A nanobody against aminodeoxychorismate lyase

The starting design is a 112-residue nanobody set against a largely helical patch of aminodeoxychorismate lyase from Clostridiales bacterium GWB2_37_7. All structures and binding outcomes here are computed predictions, not laboratory measurements.

Target sequence: MTLDQVVILASIIEREAKWDKDRKTISAVFHNRLKKNMKLESCATVQYLLKDQKPDLTYEDLKVDSPYNTYMYAGLPIGPISSPGAKSIEAALYPDDVDYLFFFVSKDGSHIFSRTYEEHLNAQNKLK

Starting nanobody: EVQLVESGGGLVQAGGSLRLSCVASGIIDPDGFMAWYRQPPGNERDWVATIWLGETAYADSVKGRFTVSRDNAKNTLYLQMNSLEPEDTATYYCWDLKNSIWGQGTLVTVSS

Structure prediction before any mutation:
Amino acid sequence: MTLDQVVILASIIEREAKWDKDRKTISAVFHNRLKKNMKLESCATVQYLLKDQKPDLTYEDLKVDSPYNTYMYAGLPIGPISSPGAKSIEAALYPDDVDYLFFFVSKDGSHIFSRTYEEHLNAQNKLK
Amino acid sequence: EVQLVESGGGLVQAGGSLRLSCVASGIIDPDGFMAWYRQPPGNERDWVATIWLGETAYADSVKGRFTVSRDNAKNTLYLQMNSLEPEDTATYYCWDLKNSIWGQGTLVTVSS
Repeated sequence: MTLDQVVILASIIEREAKWDKDRKTISAVFHNRLKKNMKLESCATVQYLLKDQKPDLTYEDLKVDSPYNTYMYAGLPIGPISSPGAKSIEAALYPDDVDYLFFFVSKDGSHIFSRTYEEHLNAQNKLK
Repeated sequence: EVQLVESGGGLVQAGGSLRLSCVASGIIDPDGFMAWYRQPPGNERDWVATIWLGETAYADSVKGRFTVSRDNAKNTLYLQMNSLEPEDTATYYCWDLKNSIWGQGTLVTVSS
């Protein structure tokens, strides 16, 4: 991983994590997706493109054709999307050693992690 | 125990230059991840620049104006700041990842 890639990833972690406790696990999900050539699908990258902090992105918002849109293209966005904090840089360099590929945000802002899409859907349905 | 001490801050006119130094009291990793952050009055600490494995990276707001470097023989990290603007006014902090430490900061004030 190059220094620019570390900074870009840290900028995404900074926007995704509400709590310090989740940063390294969120980082692990992104690292695992990059290894598998999966799209990162970070809402924060789309919010950056729109120049507004929309609380709920529409289906059309996710289709914006930009090298920053991680719903459209695999890999890191072309550049940073925020000012990464020190803890987000640390998490980008030193992710948790876990095999998670999915997460979503619970009501308290903490993240719930899953290894498969089926586990992810089941976890989301339990919290409805 | 390793400590970081920043120096070189002060009052400078817009368009001017300053060179900040961050001296470590102990041995730091010559290839280690170090960074400069700044905290404008009344705001959160913002990332400015990093150096790692001989590579450098910069926030968009400072690219082309600021240069981070290190002198491992002197245990010193530098930030050369050129073409300073009033929005560069902040307390500047040095950070070392390996030891998870911050310096106490040095104030830079850029007047118009």

Residues are numbered sequentially along each chain, not by an antibody scheme. The binder's CDR2 residues Thr50, Trp52, Glu55 and Ala57 surround target Leu3, and Phe33 of CDR1 bridges target Leu3, Ile89 and Leu93. Framework residues Tyr37 and Trp47 hydrogen-bond to the target's backbone between Ser83 and Ala86, while Trp95 and Leu97 of CDR3 lie along the helix that follows. Each candidate mutates the current lead, the best design so far, and is compared with it.

Candidate 1. My read on E55P is a probable loss in predicted affinity. Binder Glu55 touches target Leu3 and hydrogen-bonds to its backbone. Proline keeps the touch but loses the bond, which may account for the decline.

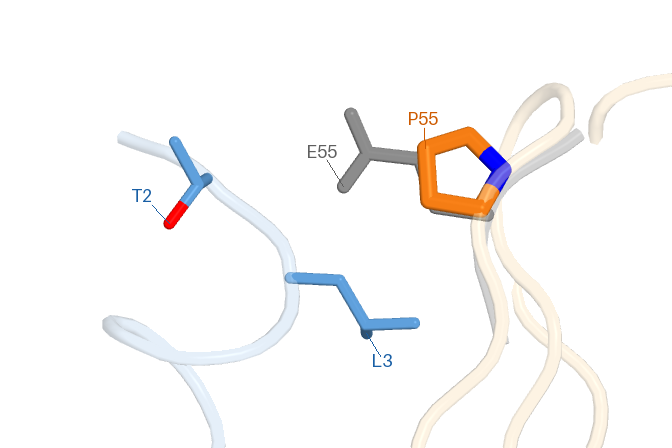
E55P beside target Thr2 and Leu3, with the old side chain gray, the new one orange and target residues blue. Dashes in these pictures mark polar contacts in a single prediction; the text follows the consensus of the predictions, so the two can differ.

Candidate 2. Variant F33S is predicted to be strongly affinity-lowering. Binder Phe33 lies against target Leu3, Ile89 and Leu93, whereas the serine variant cannot be placed reliably. A small polar group presumably leaves this hydrophobic cluster uncovered.

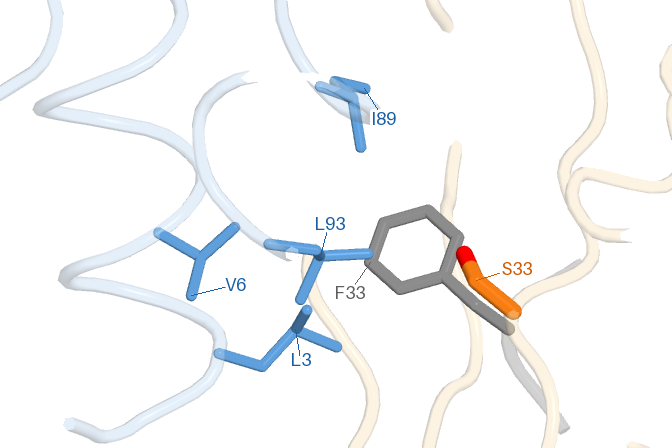
F33S with target Leu3, Val6, Ile89 and Leu93.

Candidate 3. The prediction for F33Y with E55K is sharply affinity-reducing, and the binding mode becomes uncertain. Tyrosine brings a hydroxyl to a nonpolar patch, and lysine reverses the charge beside target Leu3. Either or both could be responsible.

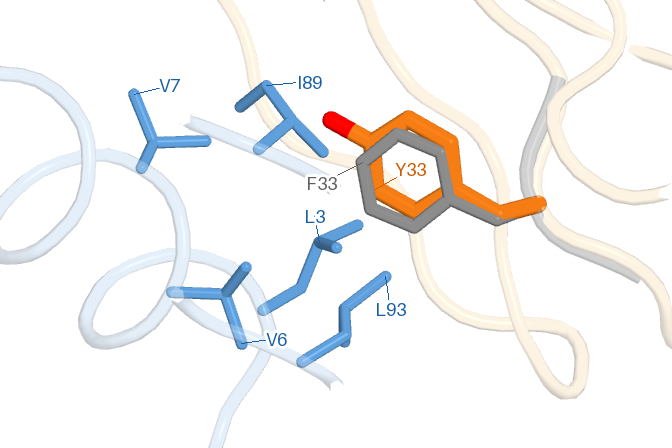
F33Y with target Leu3, Val6, Val7, Ile89 and Leu93.

Candidate 4. I read A57F as a large loss in predicted affinity. Binder Ala57 meets target Leu3 with just a methyl group. No dependable complex emerges with phenylalanine, whose ring may be too bulky here.

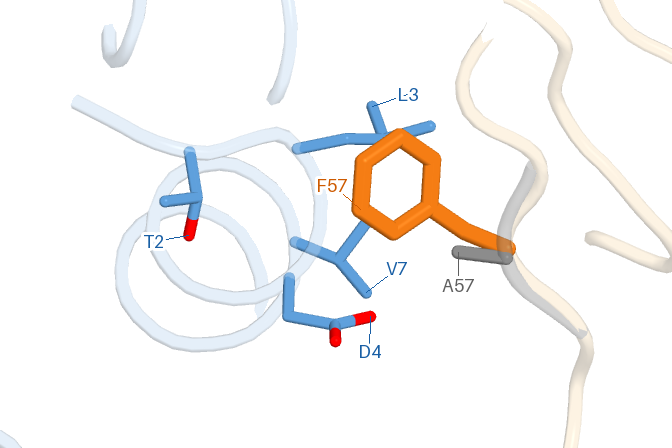
A57F laid onto the earlier design's pose, with target Thr2, Leu3, Asp4 and Val7.

Candidate 5. Variant E55M is modelled as affinity-lowering. Like proline, methionine stays against target Leu3 without the backbone hydrogen bond. Leu3 begins a helix, where exposed backbone amides commonly welcome a carboxylate, so nonpolar contact is probably a poor substitute.

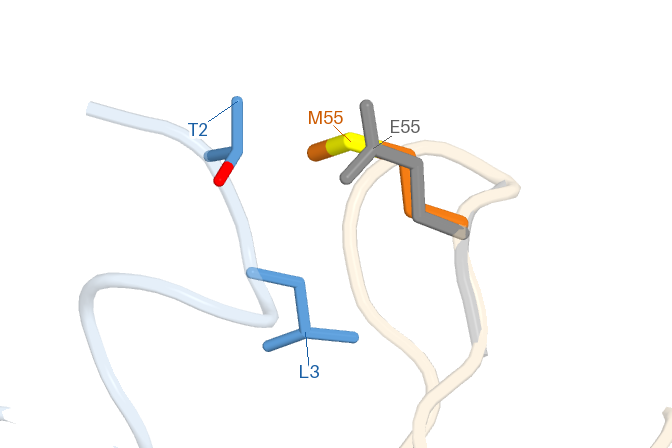
E55M beside target Thr2 and Leu3.

Candidate 6. The forecast for A57I is reduced affinity. Isoleucine reaches beyond target Leu3 to Asp4 and Val7, and binder Phe33 picks up target Val6. The added contact does not pay, perhaps because a branched side chain crowds the site.

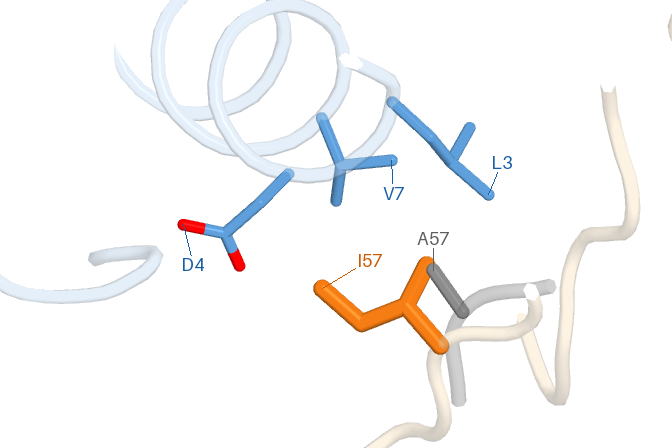
A57I with target Leu3, Asp4 and Val7.

Candidate 7. My read on A57D is a probable gain in predicted affinity. Aspartate retains alanine's contact with target Leu3 but puts a negative charge near target Asp4, normally a liability. The contacts do not explain the gain. This candidate becomes the current lead.

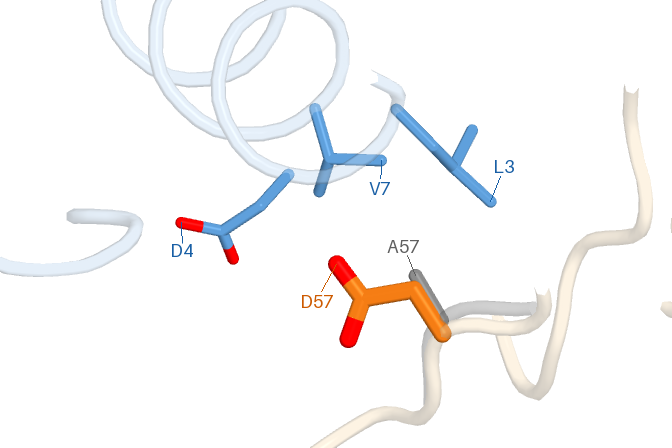
A57D with target Leu3, Asp4 and Val7.

Candidate 8. The variant combining L53K and K98Q is predicted to be affinity-enhancing. Neither binder position, in CDR2 and CDR3 respectively, touches the target consistently before or after. The effect may be indirect and cannot be assigned to either mutation. Both join Asp57 in the current lead.

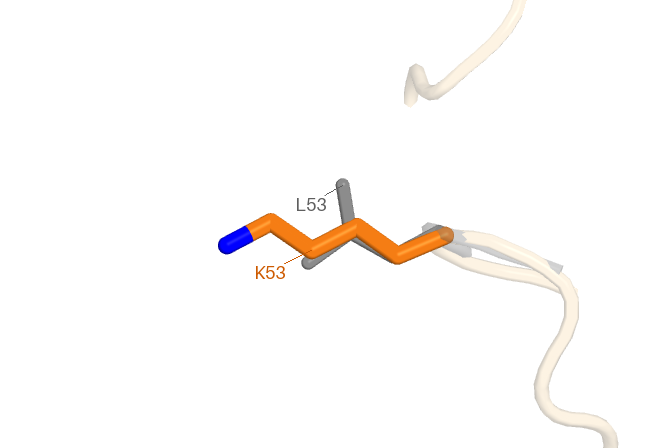
L53K, with no target residue close enough to be drawn.

Candidate 9. The prediction for D57P is strongly affinity-reducing. Binder Asp57 rests on target Leu3, but with proline the nanobody has no well-defined placement. Proline removes a backbone amide hydrogen and restricts the chain, which could distort CDR2.

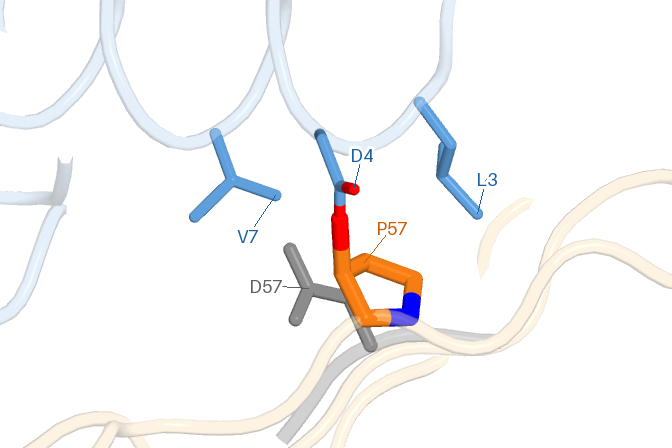
D57P with target Leu3, Asp4 and Val7.

Candidate 10. I read F33Y with D57T as a large loss in predicted affinity. The model no longer locates either residue securely around target Leu3. Tyrosine again adds polarity to the hydrophobic cluster, while threonine branches as isoleucine does, and their effects cannot be separated.

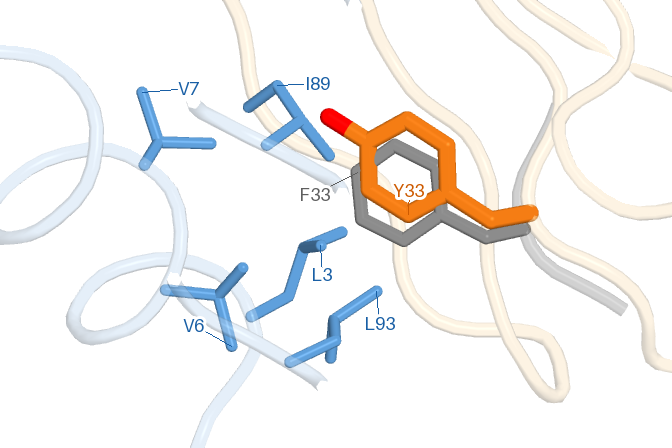
F33Y with target Leu3, Val6, Val7, Ile89 and Leu93.

Candidate 11. Variant D57H is computed to be strongly affinity-lowering. Histidine removes the negative charge near target Asp4, yet the docking becomes unreliable. As with phenylalanine, a ring seems more than this position beside target Leu3 can accommodate.

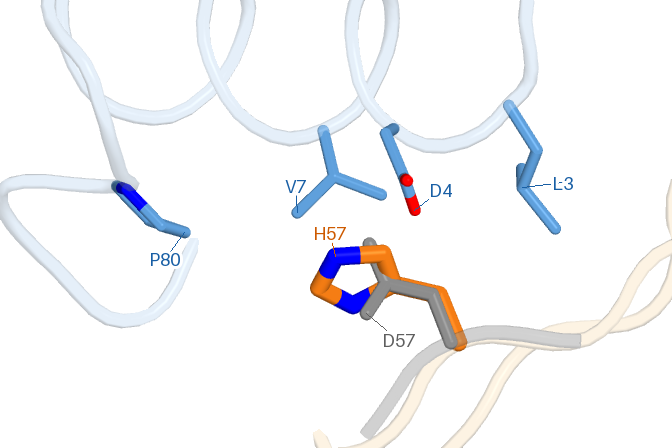
D57H with target Leu3, Asp4, Val7 and Pro80.

Candidate 12. The forecast for T56V is sharply reduced affinity. Both threonine and valine only graze target Leu3, but binder Thr50 and Glu55 now lose their contacts with it. Exchanging a hydroxyl for a methyl may shift CDR2 as a whole.

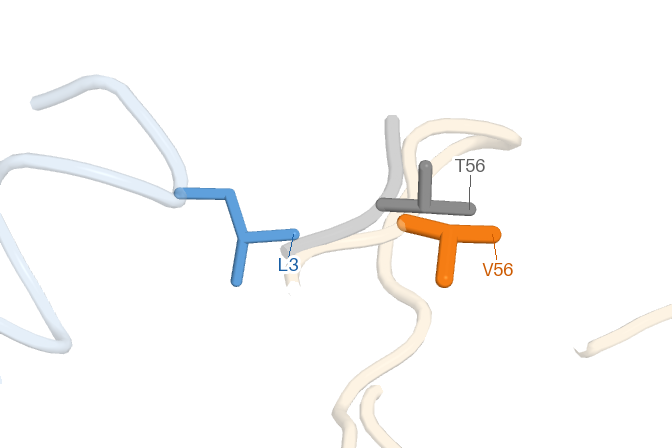
T56V beside target Leu3.

Candidate 13. My read on W52Q with S100N is a steep fall in predicted affinity, with no trustworthy binding geometry. Binder Trp52 covers target Leu3, Val6 and Leu93, while Ser100 in CDR3 has no lasting contact. Losing the indole is the likelier cause, though the pair leaves that unproven.

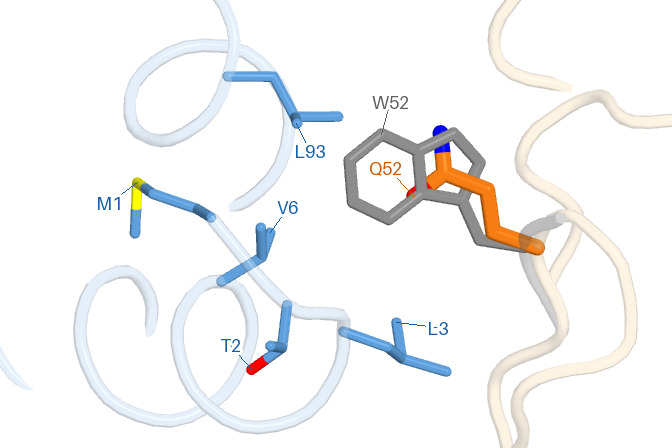
W52Q laid onto the earlier design's pose, with target Met1, Thr2, Leu3, Val6 and Leu93.

Candidate 14. Variant D57A is predicted to be affinity-preserving. Alanine keeps the contact with target Leu3 and removes the like charge near Asp4. Aspartate's earlier advantage does not reappear in this background, so compactness may matter more than charge. The current lead keeps Asp57.

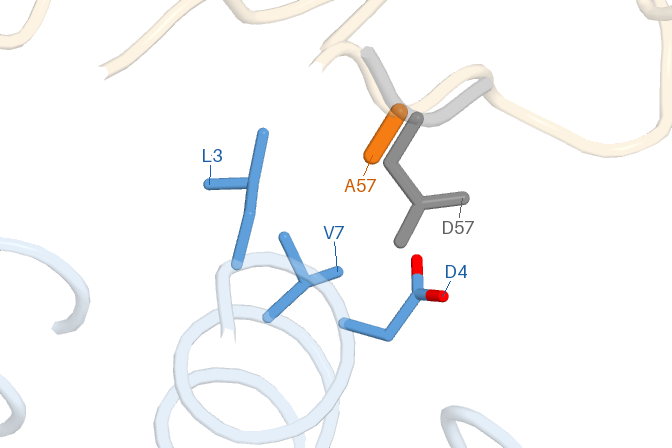
D57A with target Leu3, Asp4 and Val7.

Candidate 15. The prediction for W52K with D57R is strongly affinity-reducing. Arginine might in principle pair with target Asp4, but no convincing complex forms. The candidate both removes the indole over target Leu3 and puts a long side chain at binder position 57, so neither mutation can be singled out.

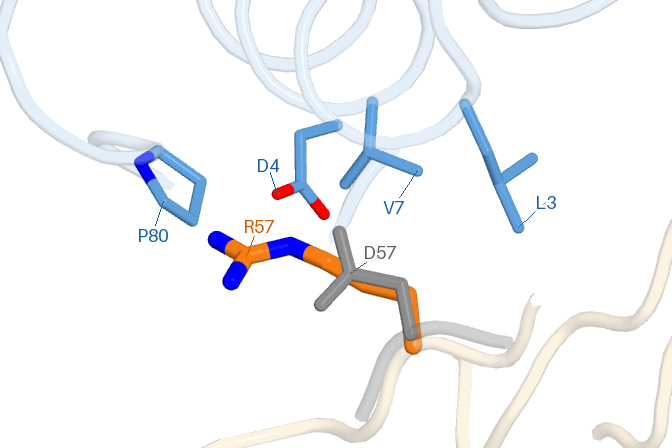
D57R with target Leu3, Asp4, Val7 and Pro80.

Candidate 16. I read E55K alone as a large loss in predicted affinity. Both side chains touch target Leu3, and glutamate's hydrogen bond is not evident in this lead, so the contacts do not explain the drop. A positive charge may be unwelcome at the helix's partially positive amino end.

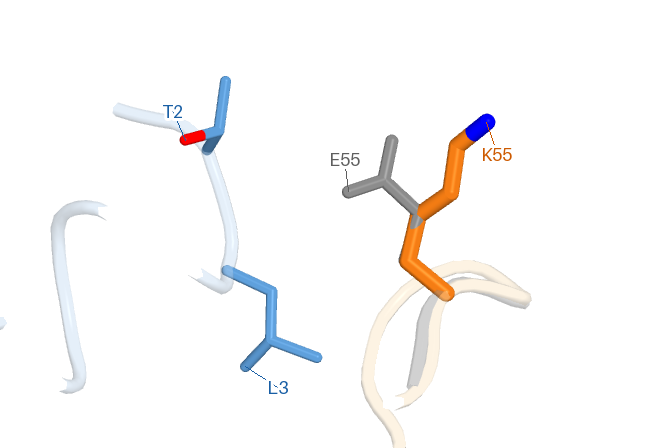
E55K beside target Thr2 and Leu3.

Candidate 17. Variant F33L is modelled as affinity-enhancing. Leucine gives up phenylalanine's contact with target Leu3 but keeps Ile89 and Leu93. It may fit more easily than the ring while supplying the nonpolar surface that serine lacks. Leu33 enters the current lead.

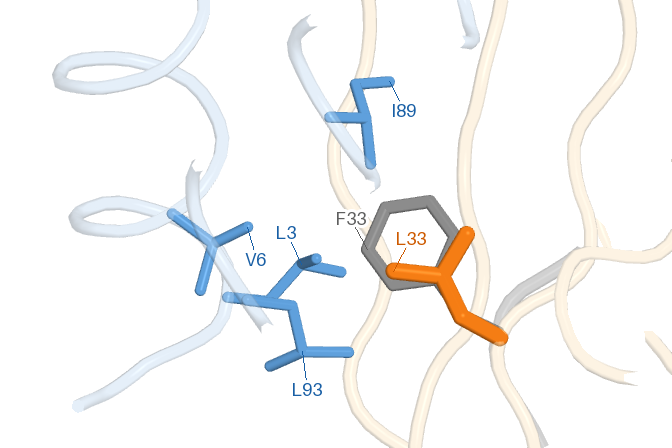
F33L with target Leu3, Val6, Ile89 and Leu93.

Candidate 18. The forecast for T56S is essentially unchanged affinity. Serine, like threonine, only brushes target Leu3. Taken with the valine result, this suggests that the hydroxyl matters more than the methyl. The current lead keeps Thr56.

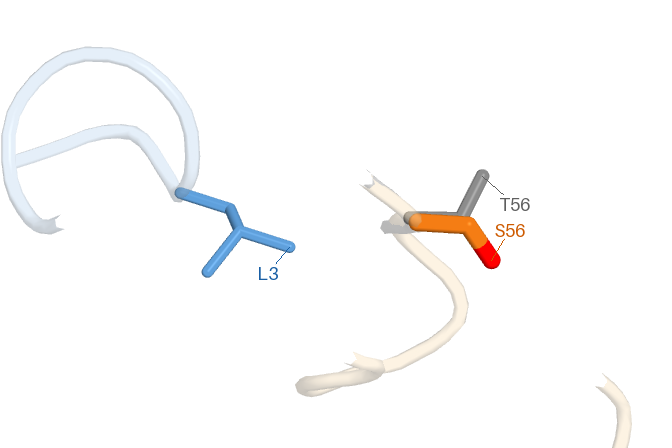
T56S beside target Leu3.

Candidate 19. My read on W52R is a large loss in predicted affinity. Binder Trp52 lies across target Leu3 and Leu93, and arginine leaves the complex poorly defined. A flexible, charged side chain probably cannot replace the broad indole face, in keeping with the paired glutamine and lysine results.

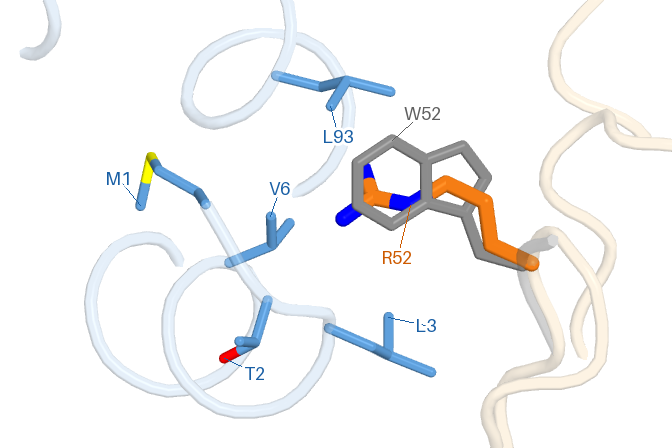
W52R laid onto the earlier design's pose, with target Met1, Thr2, Leu3, Val6 and Leu93.

The best design overall is candidate 17, carrying F33L, L53K, A57D and K98Q. It is predicted to bind far better than the start, through a confidently modelled interface in which binder Glu55 hydrogen-bonds to the target's Leu3 backbone and Asp57 also reaches target Val7.

Final nanobody: EVQLVESGGGLVQAGGSLRLSCVASGIIDPDGLMAWYRQPPGNERDWVATIWKGETDYADSVKGRFTVSRDNAKNTLYLQMNSLEPEDTATYYCWDLQNSIWGQGTLVTVSS

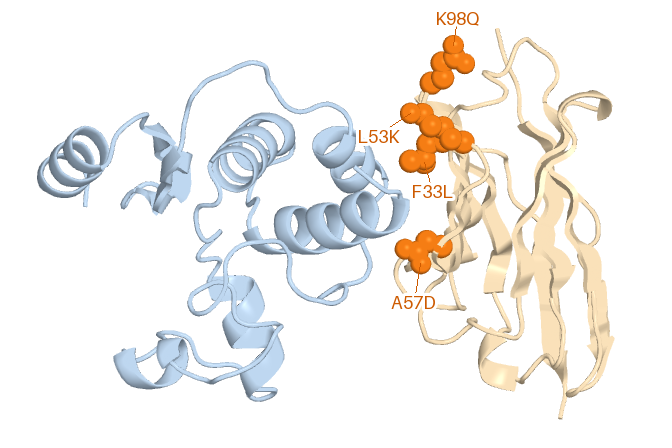
The final complex, with the target pale blue, the binder pale orange and side chains that differ from the start as orange spheres.

For this target, the predictions favor hydrophobic cover over Leu3, Ile89 and Leu93, supplied by tryptophan at binder position 52 and leucine, ahead of phenylalanine, at 33. Around target Leu3 they favor glutamate at binder position 55, a small hydroxyl-bearing residue at 56, and aspartate or alanine at 57. Binder Tyr37, Trp47, Thr50, Trp95, Leu97 and Trp102 carry the rest of the interface, though their preferences are untested, and Lys53 and Gln98 are supported only as a pair. The predictions argue against serine at 33, arginine at 52, nonpolar or positive replacements at 55, valine at 56, and rings, proline or isoleucine at 57. Tyrosine at 33 is suspect, but appears only alongside other mutations.